Tuning a nanobody against archaeal ribosomal protein eS24

The starting design is a nanobody of 122 residues that sits across the strands and neighbouring loops of eS24, a protein of the archaeal small ribosomal subunit. Every structure here is computed, and every verdict on binding comes from scoring those models, not from measurement.

Target sequence: MELQIESKRYNPLLKRTEIHARIVHKRAATPSREDVRNLIASEFGVSKDLVIVHHIRTGFGWTVSKVYAKIYDTLEDLKRVEPEHILRKHGLIQEEVKEGV

Starting nanobody: QVQLQESGGGLVQAGGSLRLSCAASGNFYSIFEMGWYRQAPGKERELVAGISDYGYTDYADSVKGRFTISRDNAKNTVYLQMNSLKPEDTAVYYCAVDVDYEPGDYEPNIYWGQGTQVTVSS

Structure prediction before any mutation:
Amino acid sequence: MELQIESKRYNPLLKRTEIHARIVHKRAATPSREDVRNLIASEFGVSKDLVIVHHIRTGFGWTVSKVYAKIYDTLEDLKRVEPEHILRKHGLIQEEVKEGV
Amino acid sequence: QVQLQESGGGLVQAGGSLRLSCAASGNFYSIFEMGWYRQAPGKERELVAGISDYGYTDYADSVKGRFTISRDNAKNTVYLQMNSLKPEDTAVYYCAVDVDYEPGDYEPNIYWGQGTQVTVSS
Repeated sequence: MELQIESKRYNPLLKRTEIHARIVHKRAATPSREDVRNLIASEFGVSKDLVIVHHIRTGFGWTVSKVYAKIYDTLEDLKRVEPEHILRKHGLIQEEVKEGV
Repeated sequence: QVQLQESGGGLVQAGGSLRLSCAASGNFYSIFEMGWYRQAPGKERELVAGISDYGYTDYADSVKGRFTISRDNAKNTVYLQMNSLKPEDTAVYYCAVDVDYEPGDYEPNIYWGQGTQVTVSS
């Protein structure tokens, strides 16, 4: 699996780097969200906990996938911006502490 | 909307060659992937060949070494060179494209041609 960064842009309002990338996987199955998170974390030298993979779009020939991903400056920034269902898909919502009375 | 104009089908003897063409037109930003599917009577539609905007290709095992897909991005046209045709290649061949309507469009927007008949006689 080969990652190719097409563009990156820092968004200072949301404190994140916004990334458009392609993954060449040829005849392999569409890469999982976790596989993509690991590739991007490794490429940018950051914790995968800071990486949100928003979209993966696979071409019908199963050769290339388009990826939109975001790297936040901190986990606090990430949790402030991303909706709960996205956090859950990334395993970032744990055994949450119930709100006190 | 996207329109696809297919051409190049027909009747050919086994061992012969055909070249399919499909030109895409309409309102879109770019074409992510183009390719060919086929459907024989009583069978499910199957991928024959696909080509990405980066030039990466994939082929069904049954056509490898005999078929070559290519694209001309300036003309938004995909080609399928079909050599060493067999009666088993008889099918309706459908052009398909997956378009981007904007930079960063990550939703599939797939359009299909009407199909062109390829008949390979023994």

Numbering runs sequentially along each chain, without an antibody scheme. The nanobody's CDR1 lies against the target's Gly59 to Gly61 loop and nearby Val64, while its framework residues Tyr37 and Leu47 meet target Phe60. CDR2 reaches the target's Gln4, Glu6, Arg22 and Arg27, and CDR3 covers its His20, Arg57 and Lys66. Each round makes one mutation in the nanobody and compares it with the running best.

1. What does D53Y do in CDR2, where Asp53 forms a salt bridge with target Arg22? Prediction: The mutant ranks lower and is dropped. It cannot be placed reliably on the target, so the cause is uncertain, but a bulky ring may fit poorly here.

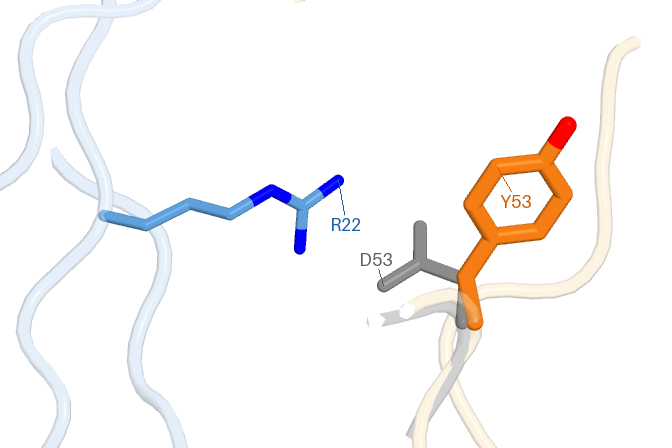
D53Y beside target Arg22, overlaid on the earlier pose, with the old side chain gray, the new one orange and target residues blue. Throughout, dashed lines are the polar contacts of just the one model drawn; the text follows the consensus of the predictions, so the two can differ.

2. Asp58 in CDR2 rests against target Arg27 and pairs with its charge. How does D58S fare? Prediction: Predicted affinity is higher, and this becomes the running best. Ser58 lies against target Gly61 and hydrogen bonds to its backbone. An uncharged residue facing this loop seems to suit the site better than the salt bridge does.

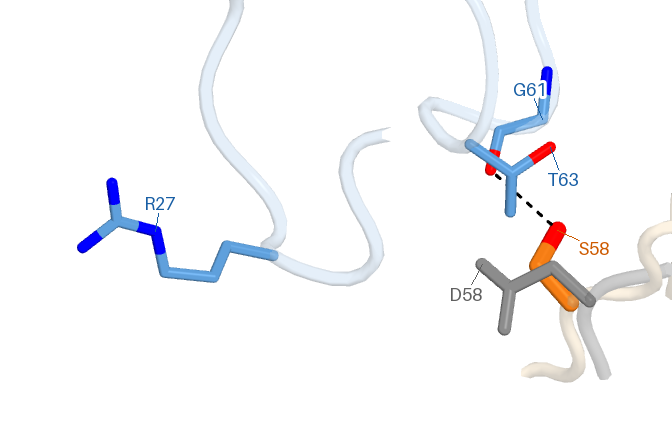
D58S with target Arg27, Gly61 and Thr63.

3. What happens with Y106G? Tyr106 in CDR3 lies among the target's His20, His55, Lys66, Val67 and Tyr68, hydrogen bonding to His20 and the Val67 backbone. Prediction: The change is predicted to be tolerated, with no gain, so Tyr106 stays. Glycine only grazes target His55 and Arg57. The nanobody's Glu107 gains a backbone hydrogen bond to target Arg57, while its Asp105 loses one to Lys66. The contacts do not explain why so large a loss costs so little.

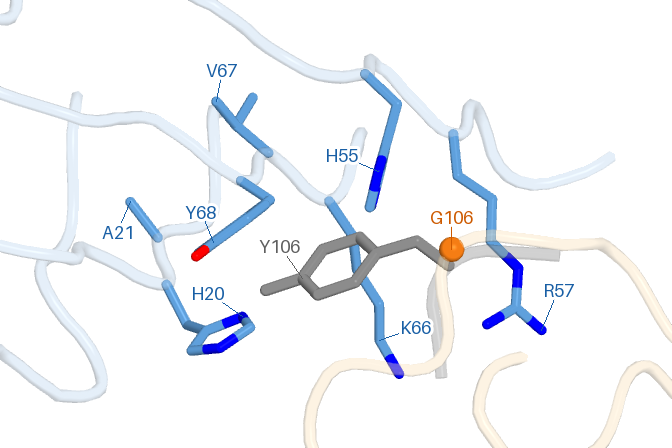
Y106G with target His20, His55, Arg57, Lys66, Val67 and Tyr68.

4. Tyr56 in CDR2 covers the target's Val24, Lys26, Thr63 and Val64. What is the effect of Y56A? Prediction: It is predicted to weaken binding and is set aside. No dependable pose emerges, but alanine is probably too short to cover the valines as the ring does.

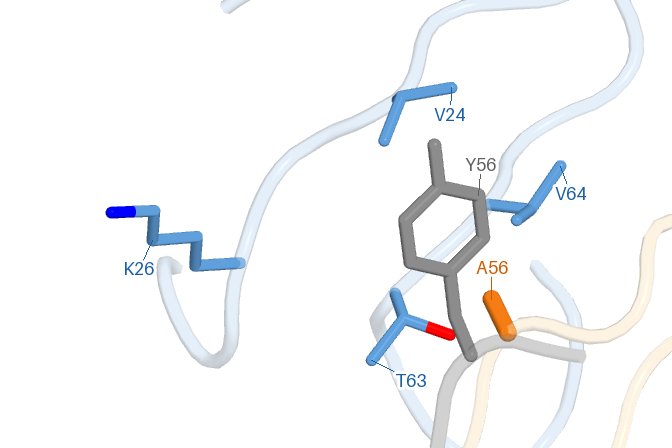
Y56A with target Val24, Lys26, Thr63 and Val64.

5. How about E107R, at a CDR3 glutamate that only brushes target His55 and Arg57? Prediction: This variant ranks lower, so Glu107 remains. The arginine finds no lasting partner, and the nanobody's Asp105 and Tyr106 lose their hydrogen bonds to target Lys66 and Val67, respectively. A positive charge near this basic patch may unsettle the loop.

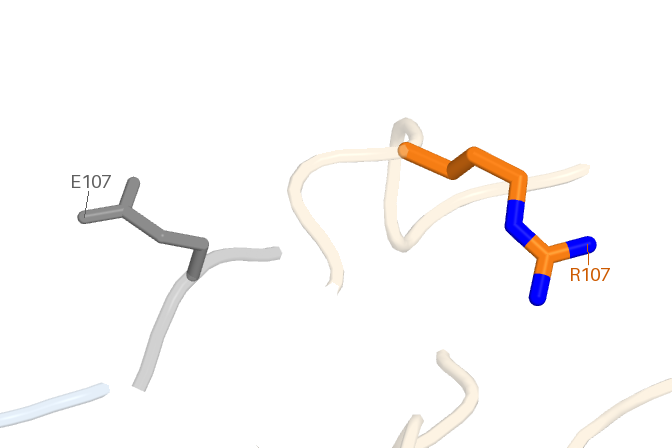
E107R, with the old binder overlaid on the new pose and no target residue near enough to draw.

6. Phe32 in CDR1 nestles among the target's Arg22, Arg57, Gly59, Val64 and Lys66. What follows from F32D? Prediction: Predicted affinity is far lower, and the mutation is discarded. The modelled pose is too uncertain to read. Although aspartate might complement the nearby positive charges, it lacks the broad nonpolar face that probably matters here.

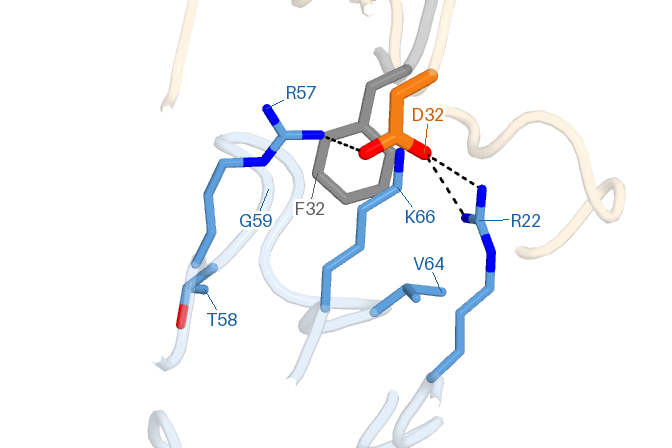
F32D with target Arg22, Arg57, Gly59, Val64 and Lys66.

7. What does D53S make of the position that pairs with target Arg22? Prediction: The ranking is essentially unchanged, and Asp53 is kept. Serine has no consistent target contact, and the nanobody's Tyr54 takes over from Tyr56 against target Val64. The salt bridge looks dispensable, which suggests that tyrosine's bulk was the trouble in round 1.

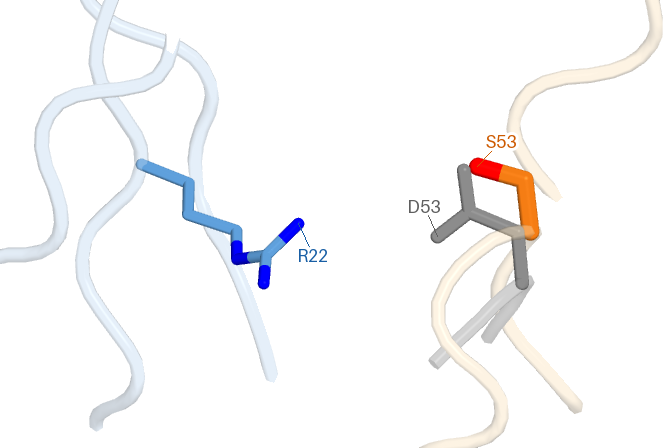
D53S with target Arg22.

8. Asp100 in CDR3 forms salt bridges with target Arg57 and Lys66. How does D100Y compare? Prediction: The swap is predicted to be damaging and goes no further. With no trustworthy pose, lost charge pairing and added bulk both remain plausible causes.

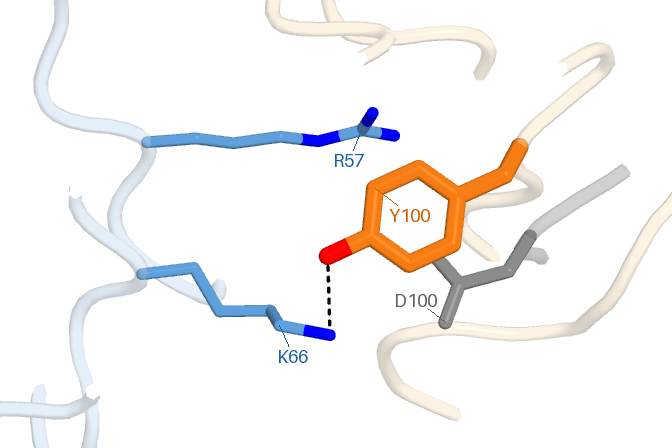
D100Y with target Arg57 and Lys66.

9. What comes of E33L? Glu33 in CDR1 lies along target Gly59 and Phe60 and hydrogen bonds to the backbone of Phe60 and Gly61. Prediction: Leucine ranks lower and is not kept. Its complex is not modelled with confidence, but a hydrocarbon side chain cannot accept hydrogen bonds, which likely leaves the target loop's backbone unsatisfied.

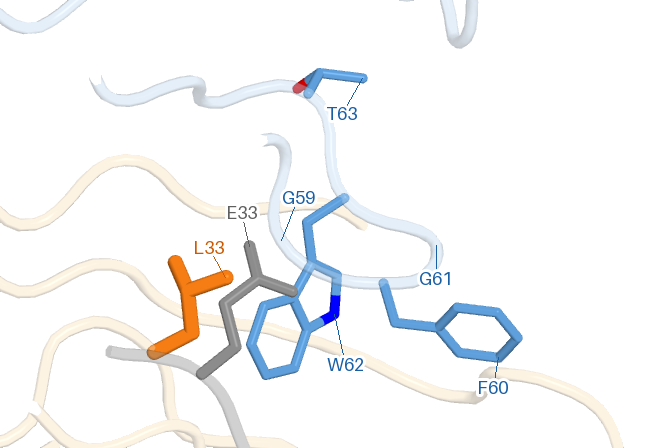
E33L with the target loop from Gly59 to Thr63.

10. Ser58 touches target Gly61 and bonds to its backbone. What does S58F change? Prediction: Predicted affinity is about level, so serine stays. Phe58 gives up the hydrogen bond but leans on target Arg27 and Gly61. Since these very different side chains do equally well, the gain in round 2 may reflect removing the aspartate or contacting Gly61, more than any particular bond.

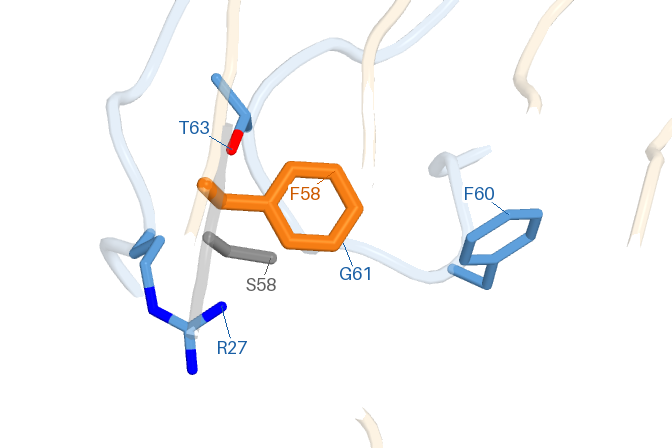
S58F with target Arg27, Phe60, Gly61 and Thr63.

11. What is the result of G104Y, at a CDR3 glycine in faint contact with target His20? Prediction: The mutation is predicted to strengthen binding greatly and joins the running best. Tyr104 settles against His20, though the nanobody's Asp105 loses its backbone hydrogen bond to target Lys66. The ring probably covers surface that glycine leaves bare, and replacing glycine may also stiffen the loop.

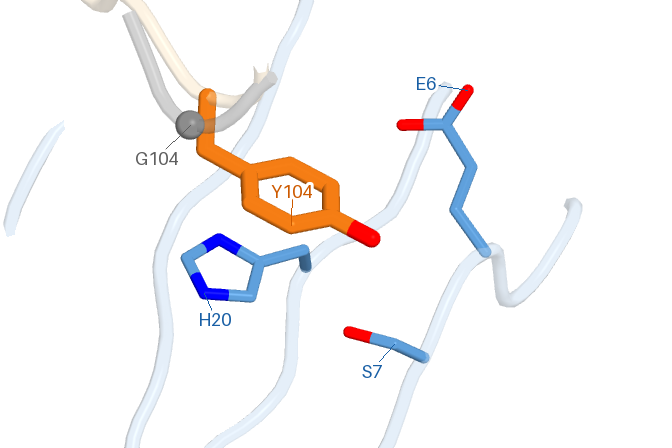
G104Y with target Glu6, Ser7 and His20.

12. With Tyr104 resting on target His20, how does Y104V do? Prediction: Valine ranks lower, and tyrosine is retained. Val104 still meets His20, so contact alone seems insufficient. A flat aromatic ring likely matches the histidine better than a short, branched side chain.

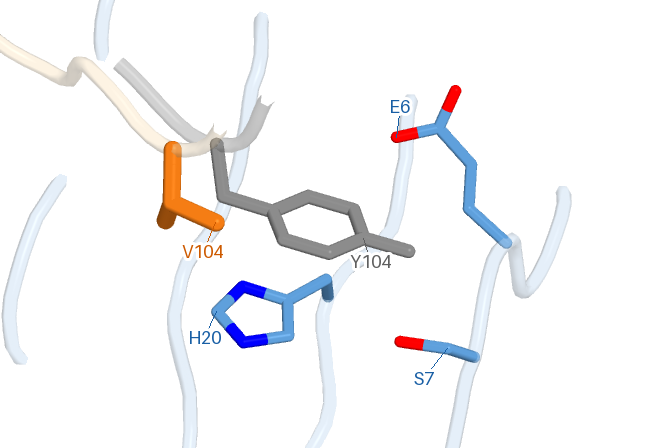
Y104V with target Glu6, Ser7 and His20.

13. Phe32 now sits against target Gly59, Val64 and Lys66. What does F32S bring? Prediction: It is predicted to weaken binding sharply and is dropped. Ser32 hydrogen bonds to target Lys66, and the nanobody's Leu47 picks up target Trp62, but neither appears to replace the ring's nonpolar contact.

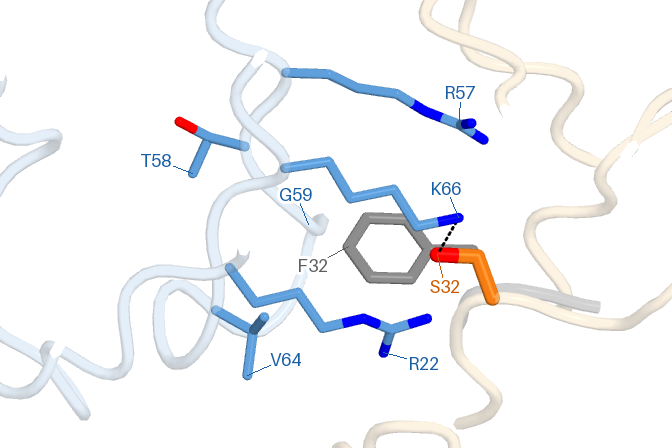
F32S with target Arg22, Arg57, Gly59, Val64 and Lys66.

14. Ser52 in CDR2 just skims target Thr63 and Val64. How does S52T turn out? Prediction: The change is predicted to be advantageous and is carried forward. Thr52 fits against Val64, and the nanobody's Tyr56 gains a hydrogen bond to target Gln4. The added methyl group plausibly fills a small gap beside the valine.

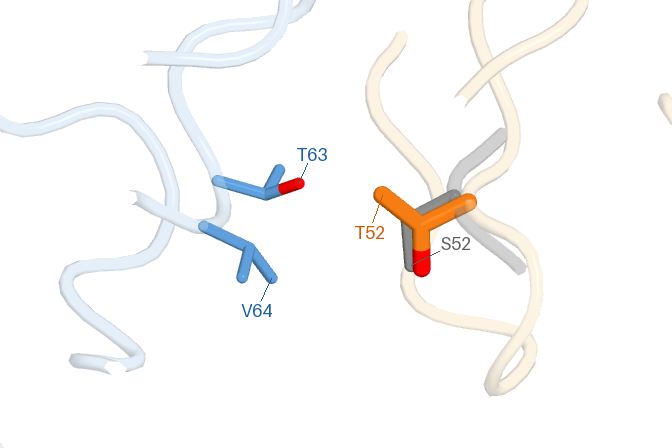
S52T with target Thr63 and Val64.

15. What about Y54R? Tyr54 in CDR2 hydrogen bonds to target Glu6 and lies against Arg22. Prediction: The two designs rank about equally, so Tyr54 stays. Arg54 forms a salt bridge with target Glu6 and a hydrogen bond with Gln4, but it also presses against the like charge of Arg22. The attraction and repulsion may cancel.

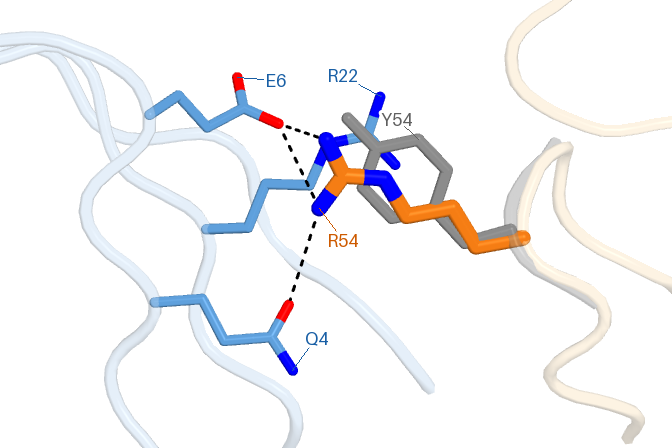
Y54R with target Gln4, Glu6 and Arg22.

16. Asp98 in CDR3 pairs with target Arg57 and touches Phe60. Where does D98Y land? Prediction: Predicted affinity is lower, and the aspartate is kept. Tyr98 contacts target Gly59 and Phe60, but the salt bridge goes, as do the bonds from the nanobody's Val99, Asp100 and Asp105 to Arg57. New backbone hydrogen bonds, from its Asp105 to target Lys66 and its Tyr106 to Arg57, apparently fall short. Asp98 may hold the arginine in place for the rest of the loop.

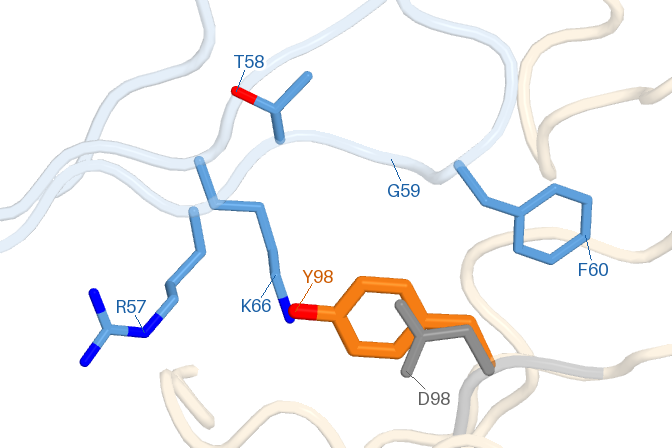
D98Y with target Arg57, Gly59, Phe60 and Lys66.

17. How does E107N behave, given that Glu107 has only glancing contact with target Arg57? Prediction: It is predicted to be tolerated, without benefit, and is not adopted. Asparagine makes the same faint contact. The negative charge seems unnecessary, so the setback in round 5 more likely stems from arginine's charge or size.

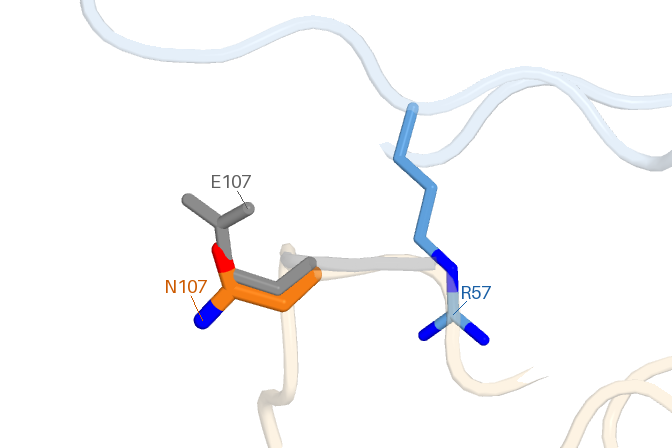
E107N with target Arg57.

18. Tyr59 in CDR2 hydrogen bonds through its backbone to target Arg27. What does Y59I do? Prediction: The ranking hardly moves, and Tyr59 remains. Isoleucine keeps the same bond, as expected for a contact that does not use the side chain.

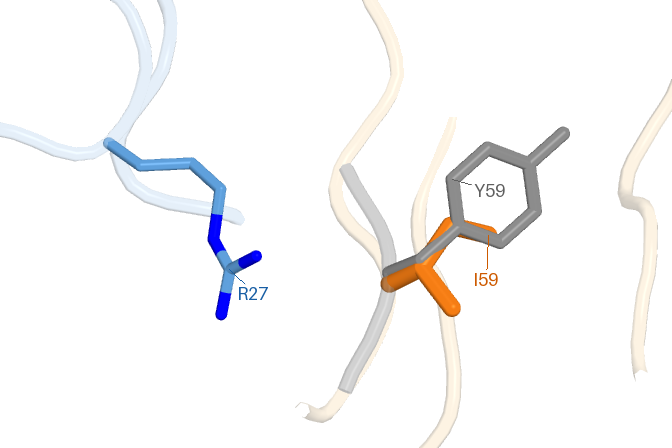
Y59I with target Arg27.

19. What happens when F32A replaces the ring lying against target Gly59, Val64 and Lys66? Prediction: The mutant ranks far lower and is discarded. Ala32 scarcely reaches target Arg57 and Lys66. The nanobody's Leu47 gains contact with target Trp62, but its Asp53 and Tyr54 lose their bonds to Arg22 and Glu6. Charged, polar and nonpolar small replacements all fare badly, suggesting that the large ring fills this site and helps seat CDR2.

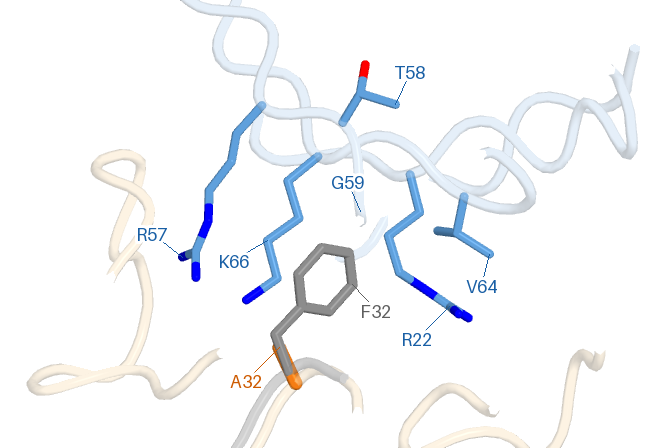
F32A with target Arg22, Arg57, Gly59, Val64 and Lys66.

The best design overall carries D58S, G104Y and S52T. It ranks far higher than the start, and its interface is predicted with confidence.

Final nanobody: QVQLQESGGGLVQAGGSLRLSCAASGNFYSIFEMGWYRQAPGKERELVAGITDYGYTSYADSVKGRFTISRDNAKNTVYLQMNSLKPEDTAVYYCAVDVDYEPYDYEPNIYWGQGTQVTVSS

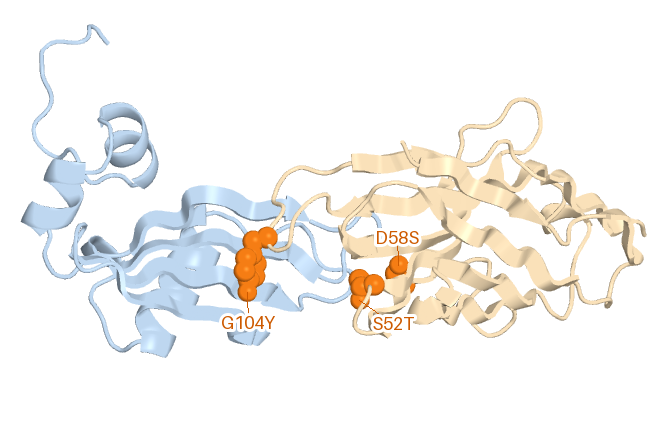
The final complex, with the target pale blue, the nanobody pale orange and side chains that differ from the start as orange spheres.

So what does this target want? The predictions favor aromatic side chains at nanobody position 32, against target Gly59, Val64 and Lys66, at 56, over target Val24 and Val64, and at 104, against target His20. They favor a glutamate at 33 to bond with the backbone of the target's Phe60 and Gly61, and aspartates at 98 and 100 to meet its Arg57 and Lys66. Threonine is preferred to serine at 52, beside target Val64, and an uncharged residue to aspartate at 58, beside target Gly61.

There is more freedom in the side chains at nanobody positions 54 and 59 and, despite its extensive contacts, at 106. The predictions argue against shrinking the rings at 32, 56 or 104, putting leucine at 33 or tyrosine at 53, 98 or 100, and bringing arginine to 107, near the target's basic patch.